Substitutions in a nanobody against a GIY-YIG domain protein

The starting design was a 112-residue nanobody, modelled with its framework and all three CDRs against a GIY-YIG domain-containing protein from Bacillales. All structures and binding outcomes described here were computed, and none came from an assay.

Target sequence: MMIDPHWKLKIEQLANTFMNLTPVEINTLDRYAFPKKGGIYAFTTIDQDECVYVGKSGDLRDRIFDAHLNGKGESSLRDALLGRKKTRKPIPVTTIDELDEYVVDNYSLRFYVIEDITLRGCLEDYLNALLKPVYSVSLSMK

Starting nanobody: EVQLVESGGGLVQAGGSLRLSCVASGITISNNQNAWYRQPPGNERDWVATIVEDLTTYADSVKGRFTVSRDNAKNTLYLQMNSLEPEDTATYYCWDHKNNIWGQGTLVTVSS

Folding the sequences together gives this model.
Amino acid sequence: MMIDPHWKLKIEQLANTFMNLTPVEINTLDRYAFPKKGGIYAFTTIDQDECVYVGKSGDLRDRIFDAHLNGKGESSLRDALLGRKKTRKPIPVTTIDELDEYVVDNYSLRFYVIEDITLRGCLEDYLNALLKPVYSVSLSMK
Amino acid sequence: EVQLVESGGGLVQAGGSLRLSCVASGITISNNQNAWYRQPPGNERDWVATIVEDLTTYADSVKGRFTVSRDNAKNTLYLQMNSLEPEDTATYYCWDHKNNIWGQGTLVTVSS
């Protein structure tokens, strides 16, 4: 059993590029700044840049803006924050308004387009393994 | 004061080429995530290409035809557009991720 050195280098380089992106304040982003393309994204704490969630999607605008930030559709991040899934540190909020305010007040965002389905899935798994984000579904799954 | 200004748009025949420029003032664009977006008539603005350091990424619809680049000395982002098609007709915008600012756009019209 052998590691492919080209694949290893590619994953490591993309992960480093992603982690080095400048995080952006959530309340300053317009909806159309989120590409209607596949990619990866991460939520980090504003004060320490600690990663709390890594995800992927076939449509970053739908997944990040519509679902995670505005509650339009299913959101594993929102469910985890509300304690609706097994998580390490659920937040102490009970209403939708408290949840939305908490996210904007406590987290920043990174995203990066990766249209290759296999690559974004592998990269999401790699980042989850390295960062162990407290709310990520892959770490909190049964 | 702080702004991005696109230029280089215009009317071009299908199969032609254009080079768009985005000149930044009041901020430095080097080593930031910078992107080109486009808004076709009657549609939403959406992503075209990104450059972060030396890594470039493209929408599938433009891959192989468009090239994003950056000249740090001129504080300028470029989009080289080759083999233009009528579906590339749009207003093109540059975006600076770090400062979350947009240019005003430059219109590209590709005629058949």

Residues are numbered sequentially along each chain, without an antibody numbering scheme. In the framework, E44 formed salt bridges with target R31 and R61, and D46 with target K37 and R61. Nearby, binder Y37, R45, W47 and W102 covered a surface that included target Y32, A33 and P35. CDR1 met target L21, CDR2 lay against target T17, L21 and Y112, and CDR3 reached across target T22, V24, T28, L29 and F111. Each trial made one substitution in the working design, meaning the best one so far, which at first was this starting sequence.

The first trial was N100Y, in CDR3. Under this substitution, predicted binding was far worse. Asparagine had rested against T28, in a target helix, and hydrogen-bonded to both its side chain and its backbone. The tyrosine variant could not be placed reliably on the target, so its contacts were unknown, although a large ring may have been hard to fit at so close an approach. It was discarded.

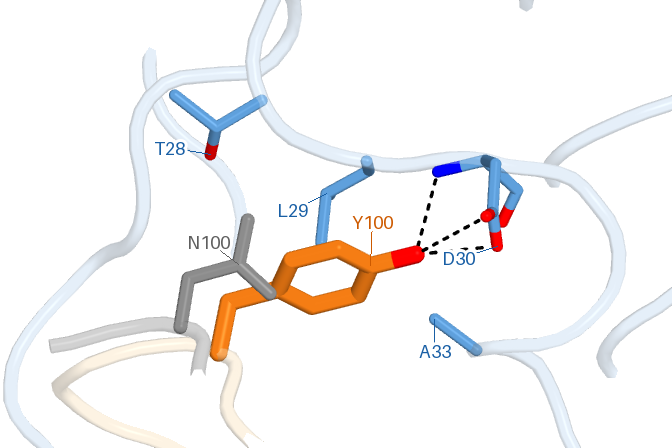
N100Y beside target T28, L29, D30 and A33, with the old side chain in gray, the new one in orange and target residues in blue. Each close-up shows one of several predicted models, with close polar atoms joined by dashes; the text goes by what most predictions agree on, which may be fewer bonds.

As a result of N100H, at the same position, predicted affinity fell sharply. Histidine can donate and accept hydrogen bonds, as asparagine did with target T28, but it holds those groups in a rigid, bulkier ring. Again no dependable binding arrangement emerged, which suggested that polarity alone was insufficient here. Asparagine stayed.

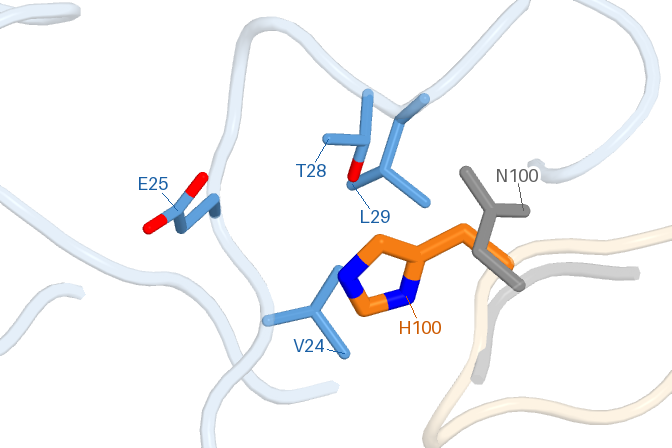
N100H with target V24, E25, T28 and L29.

The next trial was A59L, in CDR2. Next to the working design, this variant was predicted to bind better. Alanine had only grazed target K37 and E115, whereas leucine reached far enough to lie against K37. Lysine carries its charge at the end of a hydrocarbon stem, which probably gave leucine a suitable nonpolar partner. Although binder W95 lost contact with target L29, A59L was carried forward.

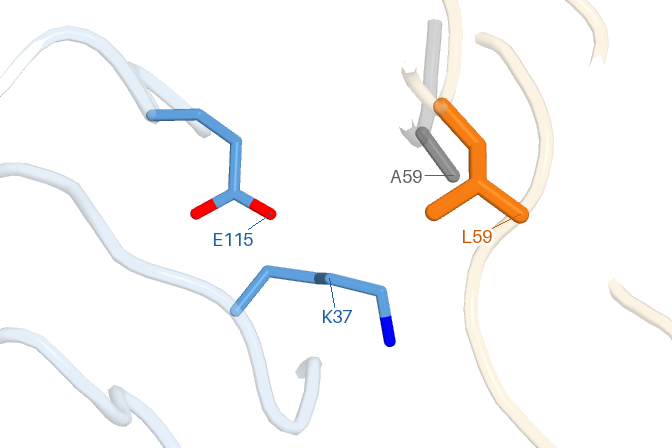
A59L with target K37 and E115.

Incorporating T57I, also in CDR2, reduced predicted affinity. Threonine had hydrogen-bonded to Y112, on a target strand, and isoleucine exchanged that bond for nonpolar contact with target V113. Nearby, binder L55 shifted from target T17 to L14, and binder E53 gained a hydrogen bond to T17. These gains apparently did not make up for removing a polar group beside the strand, and threonine was kept.

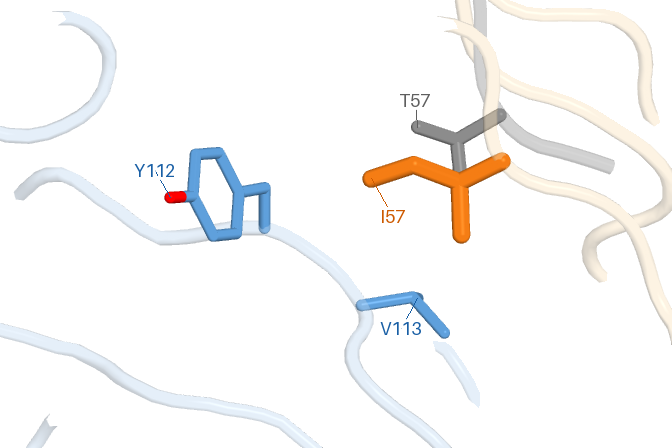
T57I with target Y112 and V113.

Under K98R, in CDR3, predicted binding was essentially unaffected. Lysine and arginine both leaned on target T22, and binder Q33 gained contact with target L21. Both side chains are long and positively charged, and arginine found no new partner for its larger head group. The working design kept lysine.

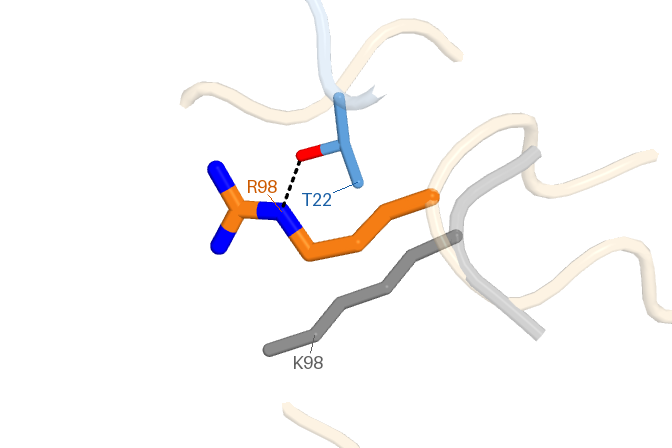
K98R with target T22.

As a result of N100S, predicted affinity increased. Serine preserved the hydrogen bonds to the side chain and backbone of target T28 and also fitted snugly against that residue, while binder L55 lost contact with target T17. The likely advantage was that a shorter side chain offered similar polar bonding in less space. N100S joined A59L in the working design.

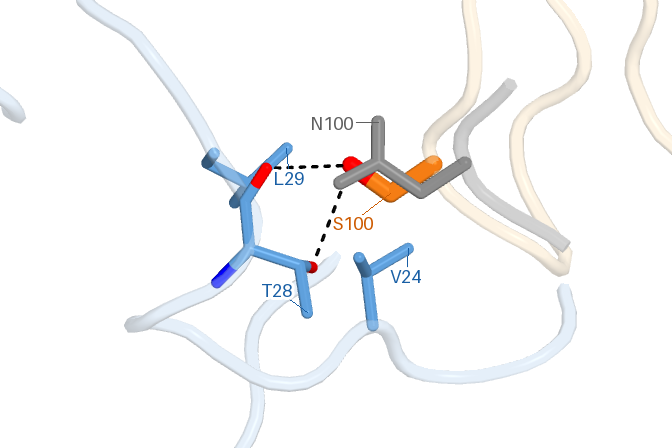
N100S with target V24, T28 and L29.

Compared with that design, the T57N variant was predicted to bind better. The hydrogen bond from threonine to target Y112 gave way to one from asparagine to the backbone of target V113. An amide is well suited to pairing with exposed backbone groups on a strand, which may explain the gain. Elsewhere, binder N32 acquired a bond to the backbone of target N20, and binder S100 lost its bond to the backbone of target T28. T57N was adopted.

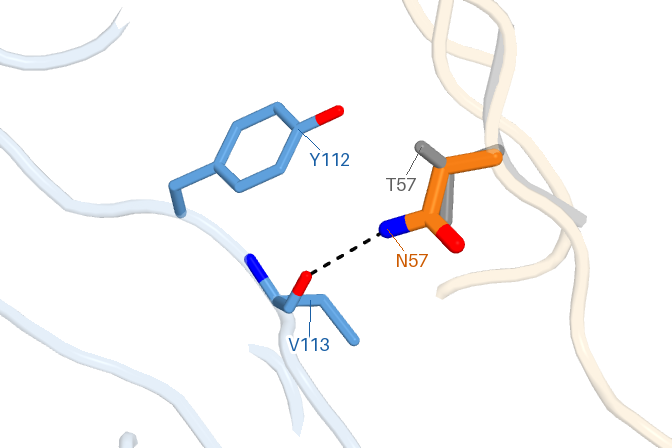
T57N with target Y112 and V113.

Incorporating Y58H, in CDR2, left predicted affinity about the same. Tyrosine had made no lasting contact with the target, and histidine only brushed target E115. Binder D60 gained a backbone hydrogen bond to E115, but this also brought two negative charges together, so the effects may have offset each other. Tyrosine remained.

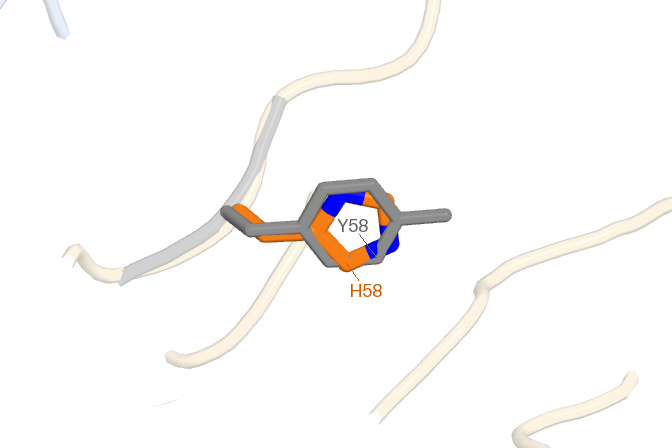
Y58H, with no target residue near enough to be drawn.

Under N57H, predicted binding was worse. Histidine lay against target Y112 and hydrogen-bonded to it, giving up asparagine's bond to the backbone of target V113. New contacts appeared elsewhere, including a bond from binder Q33 to the backbone of target F111, while binder S100 loosened against target T28. Since threonine had also bonded to Y112 and been outdone by asparagine, the V113 backbone seemed the more valuable partner. Asparagine was retained.

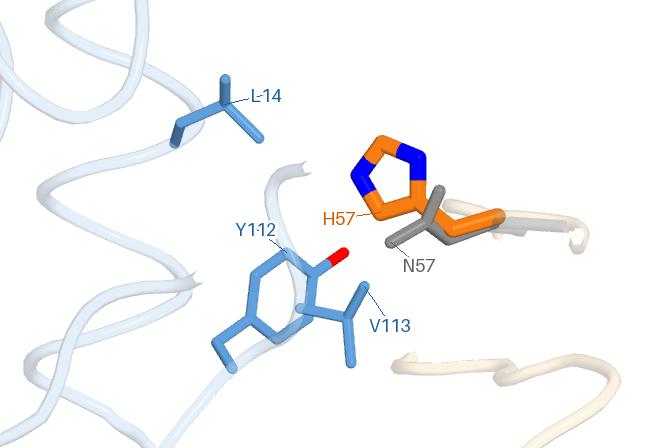
N57H with target L14, Y112 and V113.

As a result of Q33K, in CDR1, predicted affinity dropped steeply. Glutamine had made only glancing contact with target L21, F111 and Y112, and the lysine variant gave no trustworthy model of the complex. One possible reason was the cost of placing a charge among these largely nonpolar side chains without an acidic partner. The substitution was rejected.

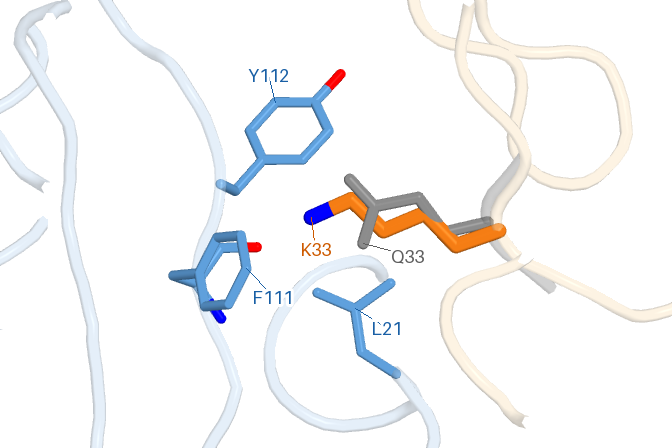
Q33K laid onto the earlier design's pose, with target L21, F111 and Y112.

Next to the working design, the T50D variant was predicted to bind about equally well. This CDR2 position only skimmed target Y112, whether it held threonine or aspartate, although binder H97 gained contact with target F111. The added negative charge brought no evident benefit or penalty, and threonine stayed.

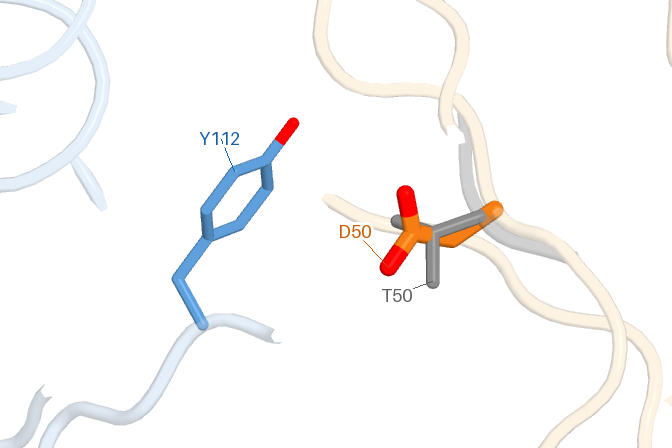
T50D with target Y112.

Incorporating N34T, in CDR1, did not appreciably alter predicted affinity. Neither side chain engaged the target consistently. Binder Q33 and W95 gained contacts with target F111, and binder S100 recovered its bond to the backbone of target T28, but these indirect changes gave no net advantage. The substitution was not kept.

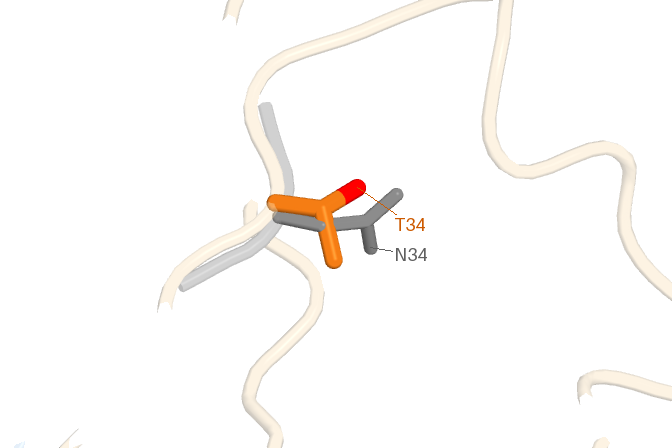
N34T, with no target residue within drawing range.

Under N32T, also in CDR1, predicted binding was worse. Asparagine had hydrogen-bonded to the backbones of target N20 and T22 and to the T22 side chain, while nestling against target L21 and T22. Threonine sustained none of these contacts. Its shorter, branched side chain probably could not reproduce the reach of the amide, which can donate and accept bonds simultaneously. N32 was retained.

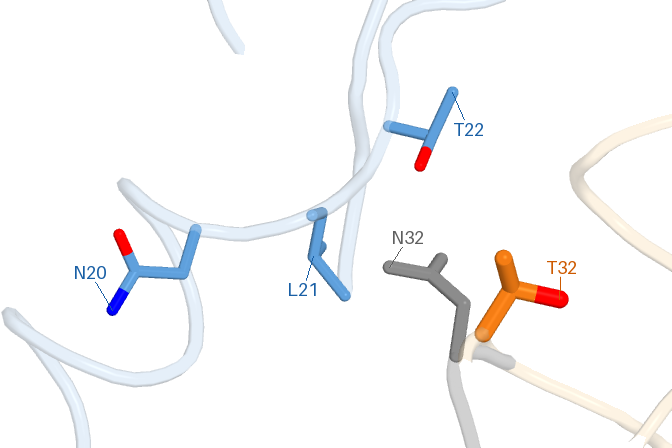
N32T with target N20, L21 and T22.

With H97N, in CDR3, predicted affinity held roughly steady. Asparagine kept histidine's hydrogen bond to the backbone of target T22 but lost its contact with target V24, suggesting that the ring was dispensable. Elsewhere, binder S100 gained a bond to the target T28 backbone and binder N32 lost one to the target T22 backbone. Histidine remained.

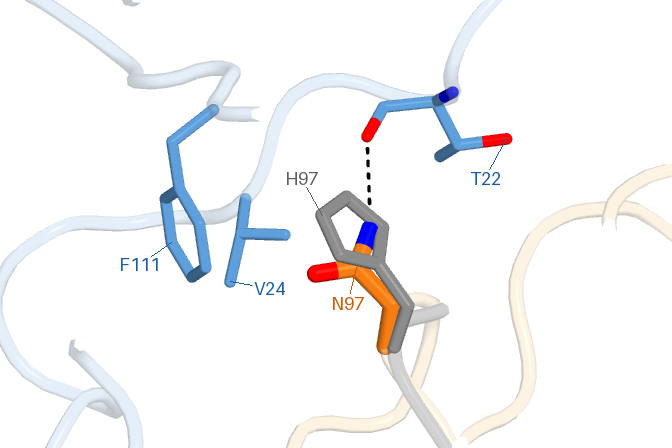
H97N with target T22, V24 and F111.

Relative to the working design, the S100R variant was predicted to bind far worse. Arginine still hydrogen-bonded to target T28 and extended its contacts to target V24 and L29, while binder H97 met target F111. The contacts alone therefore did not explain the loss. Together with tyrosine and histidine, however, arginine suggested that this position tolerated bulk poorly, and its charge may have been a further burden beside valine and leucine. Serine stayed.

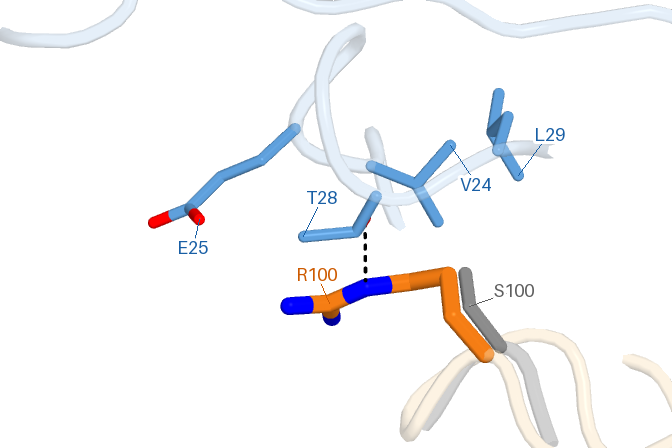
S100R with target V24, E25, T28 and L29.

Incorporating S100T made little difference to predicted affinity. Threonine retained a hydroxyl and the bond to target T28, and, with its extra methyl group, also touched target V24 and L29. Meanwhile binder N32 lost its bonds to the backbones of target N20 and T22 and its contact with target L21, possibly cancelling any gain. Threonine appeared to be an acceptable alternative, but serine was kept.

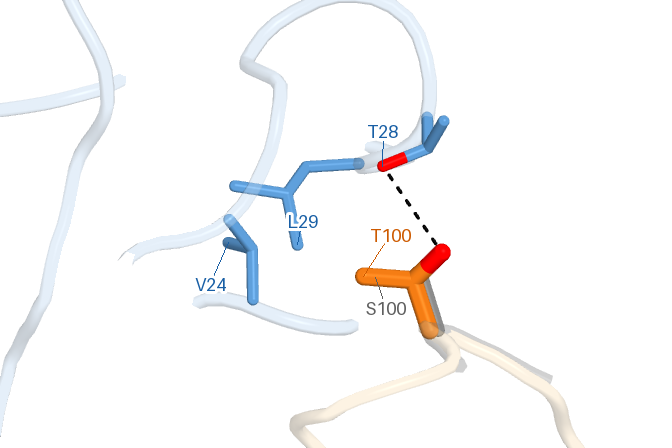
S100T with target V24, T28 and L29.

Under V52F, in CDR2, predicted binding was worse. Valine had sat against target T17 and L21, and phenylalanine added contact with target N20. However, binder N32 lost its hold on target L21 and on the N20 and T22 backbones, and binder D60 bonded through its backbone to the like-charged target E115. The ring may have crowded the area used by CDR1, although similar losses at N32 had been tolerated with S100T. Valine was retained.

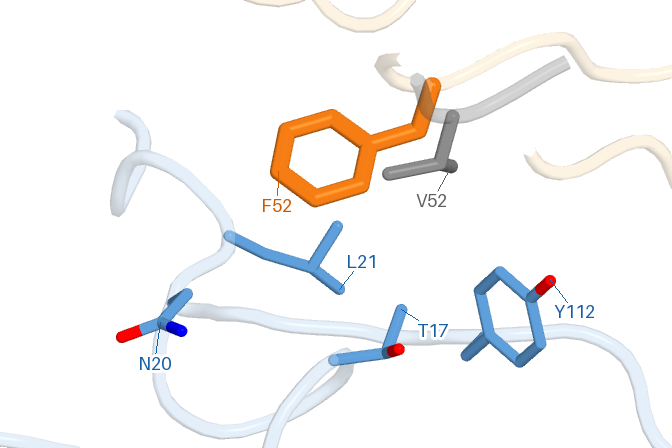
V52F with target T17, N20, L21 and Y112.

As a result of S100N, which restored the original residue, predicted affinity decreased. Asparagine bonded to both the side chain and backbone of target T28 and touched target V24. Elsewhere, binder W95 gained target F111 but lost A33, binder E44 lost contact with target Y32, and binder W102 lost a hydrogen bond to target D30. The larger side chain may have disturbed the seating of the framework. Serine thus remained preferable with N57 present, and it was kept.

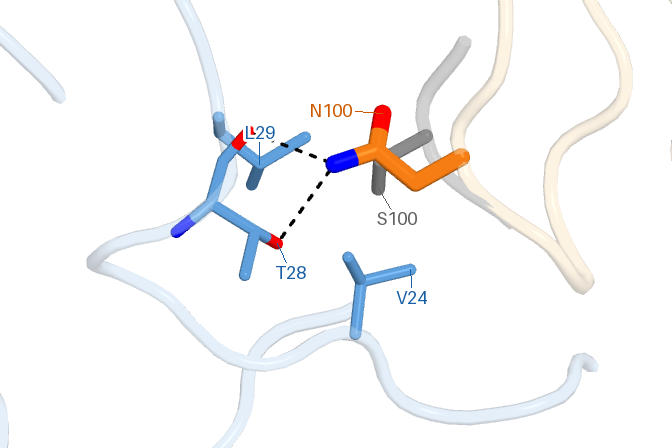
S100N with target V24, T28 and L29.

The best design overall was T57N+A59L+N100S. It was predicted to bind far better than the starting nanobody, and its interface was modelled with confidence.

Final nanobody: EVQLVESGGGLVQAGGSLRLSCVASGITISNNQNAWYRQPPGNERDWVATIVEDLTNYLDSVKGRFTVSRDNAKNTLYLQMNSLEPEDTATYYCWDHKNSIWGQGTLVTVSS

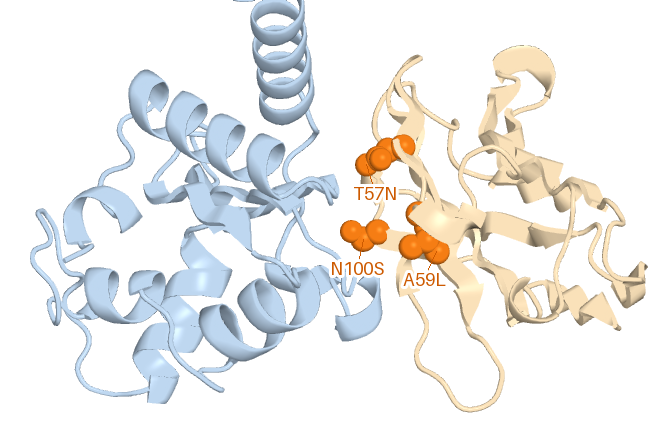
The whole final complex, with the target in pale blue, the nanobody in pale orange and the side chains that differ from the start as orange spheres.

Taken together, the predictions favored compact polar side chains where the binder approached the target backbone. These were asparagine at binder position 32 for target N20 and T22, asparagine at 57 for target V113, histidine or asparagine at 97 for target T22, and serine or threonine at 100 for target T28. Aliphatic side chains suited two other sites, with valine at 52 against target T17 and L21, and leucine at 59 against target K37. The framework supplied acidic E44 and D46 for target R31, K37 and R61, and aromatic Y37, W47 and W102 for target Y32, A33, P35 and V113, assisted by W95 of CDR3. These residues were never varied, so their importance was inferred from contacts alone.

The predictions most strongly disfavored large side chains at binder position 100 and lysine at 33. They also disfavored threonine at 32, phenylalanine at 52, and isoleucine or histidine at 57, while the substitutions tried at 34, 50, 58 and 98 mattered little. On this target, a side chain of the appropriate size and bonding geometry was favored over one that simply touched more of the surface.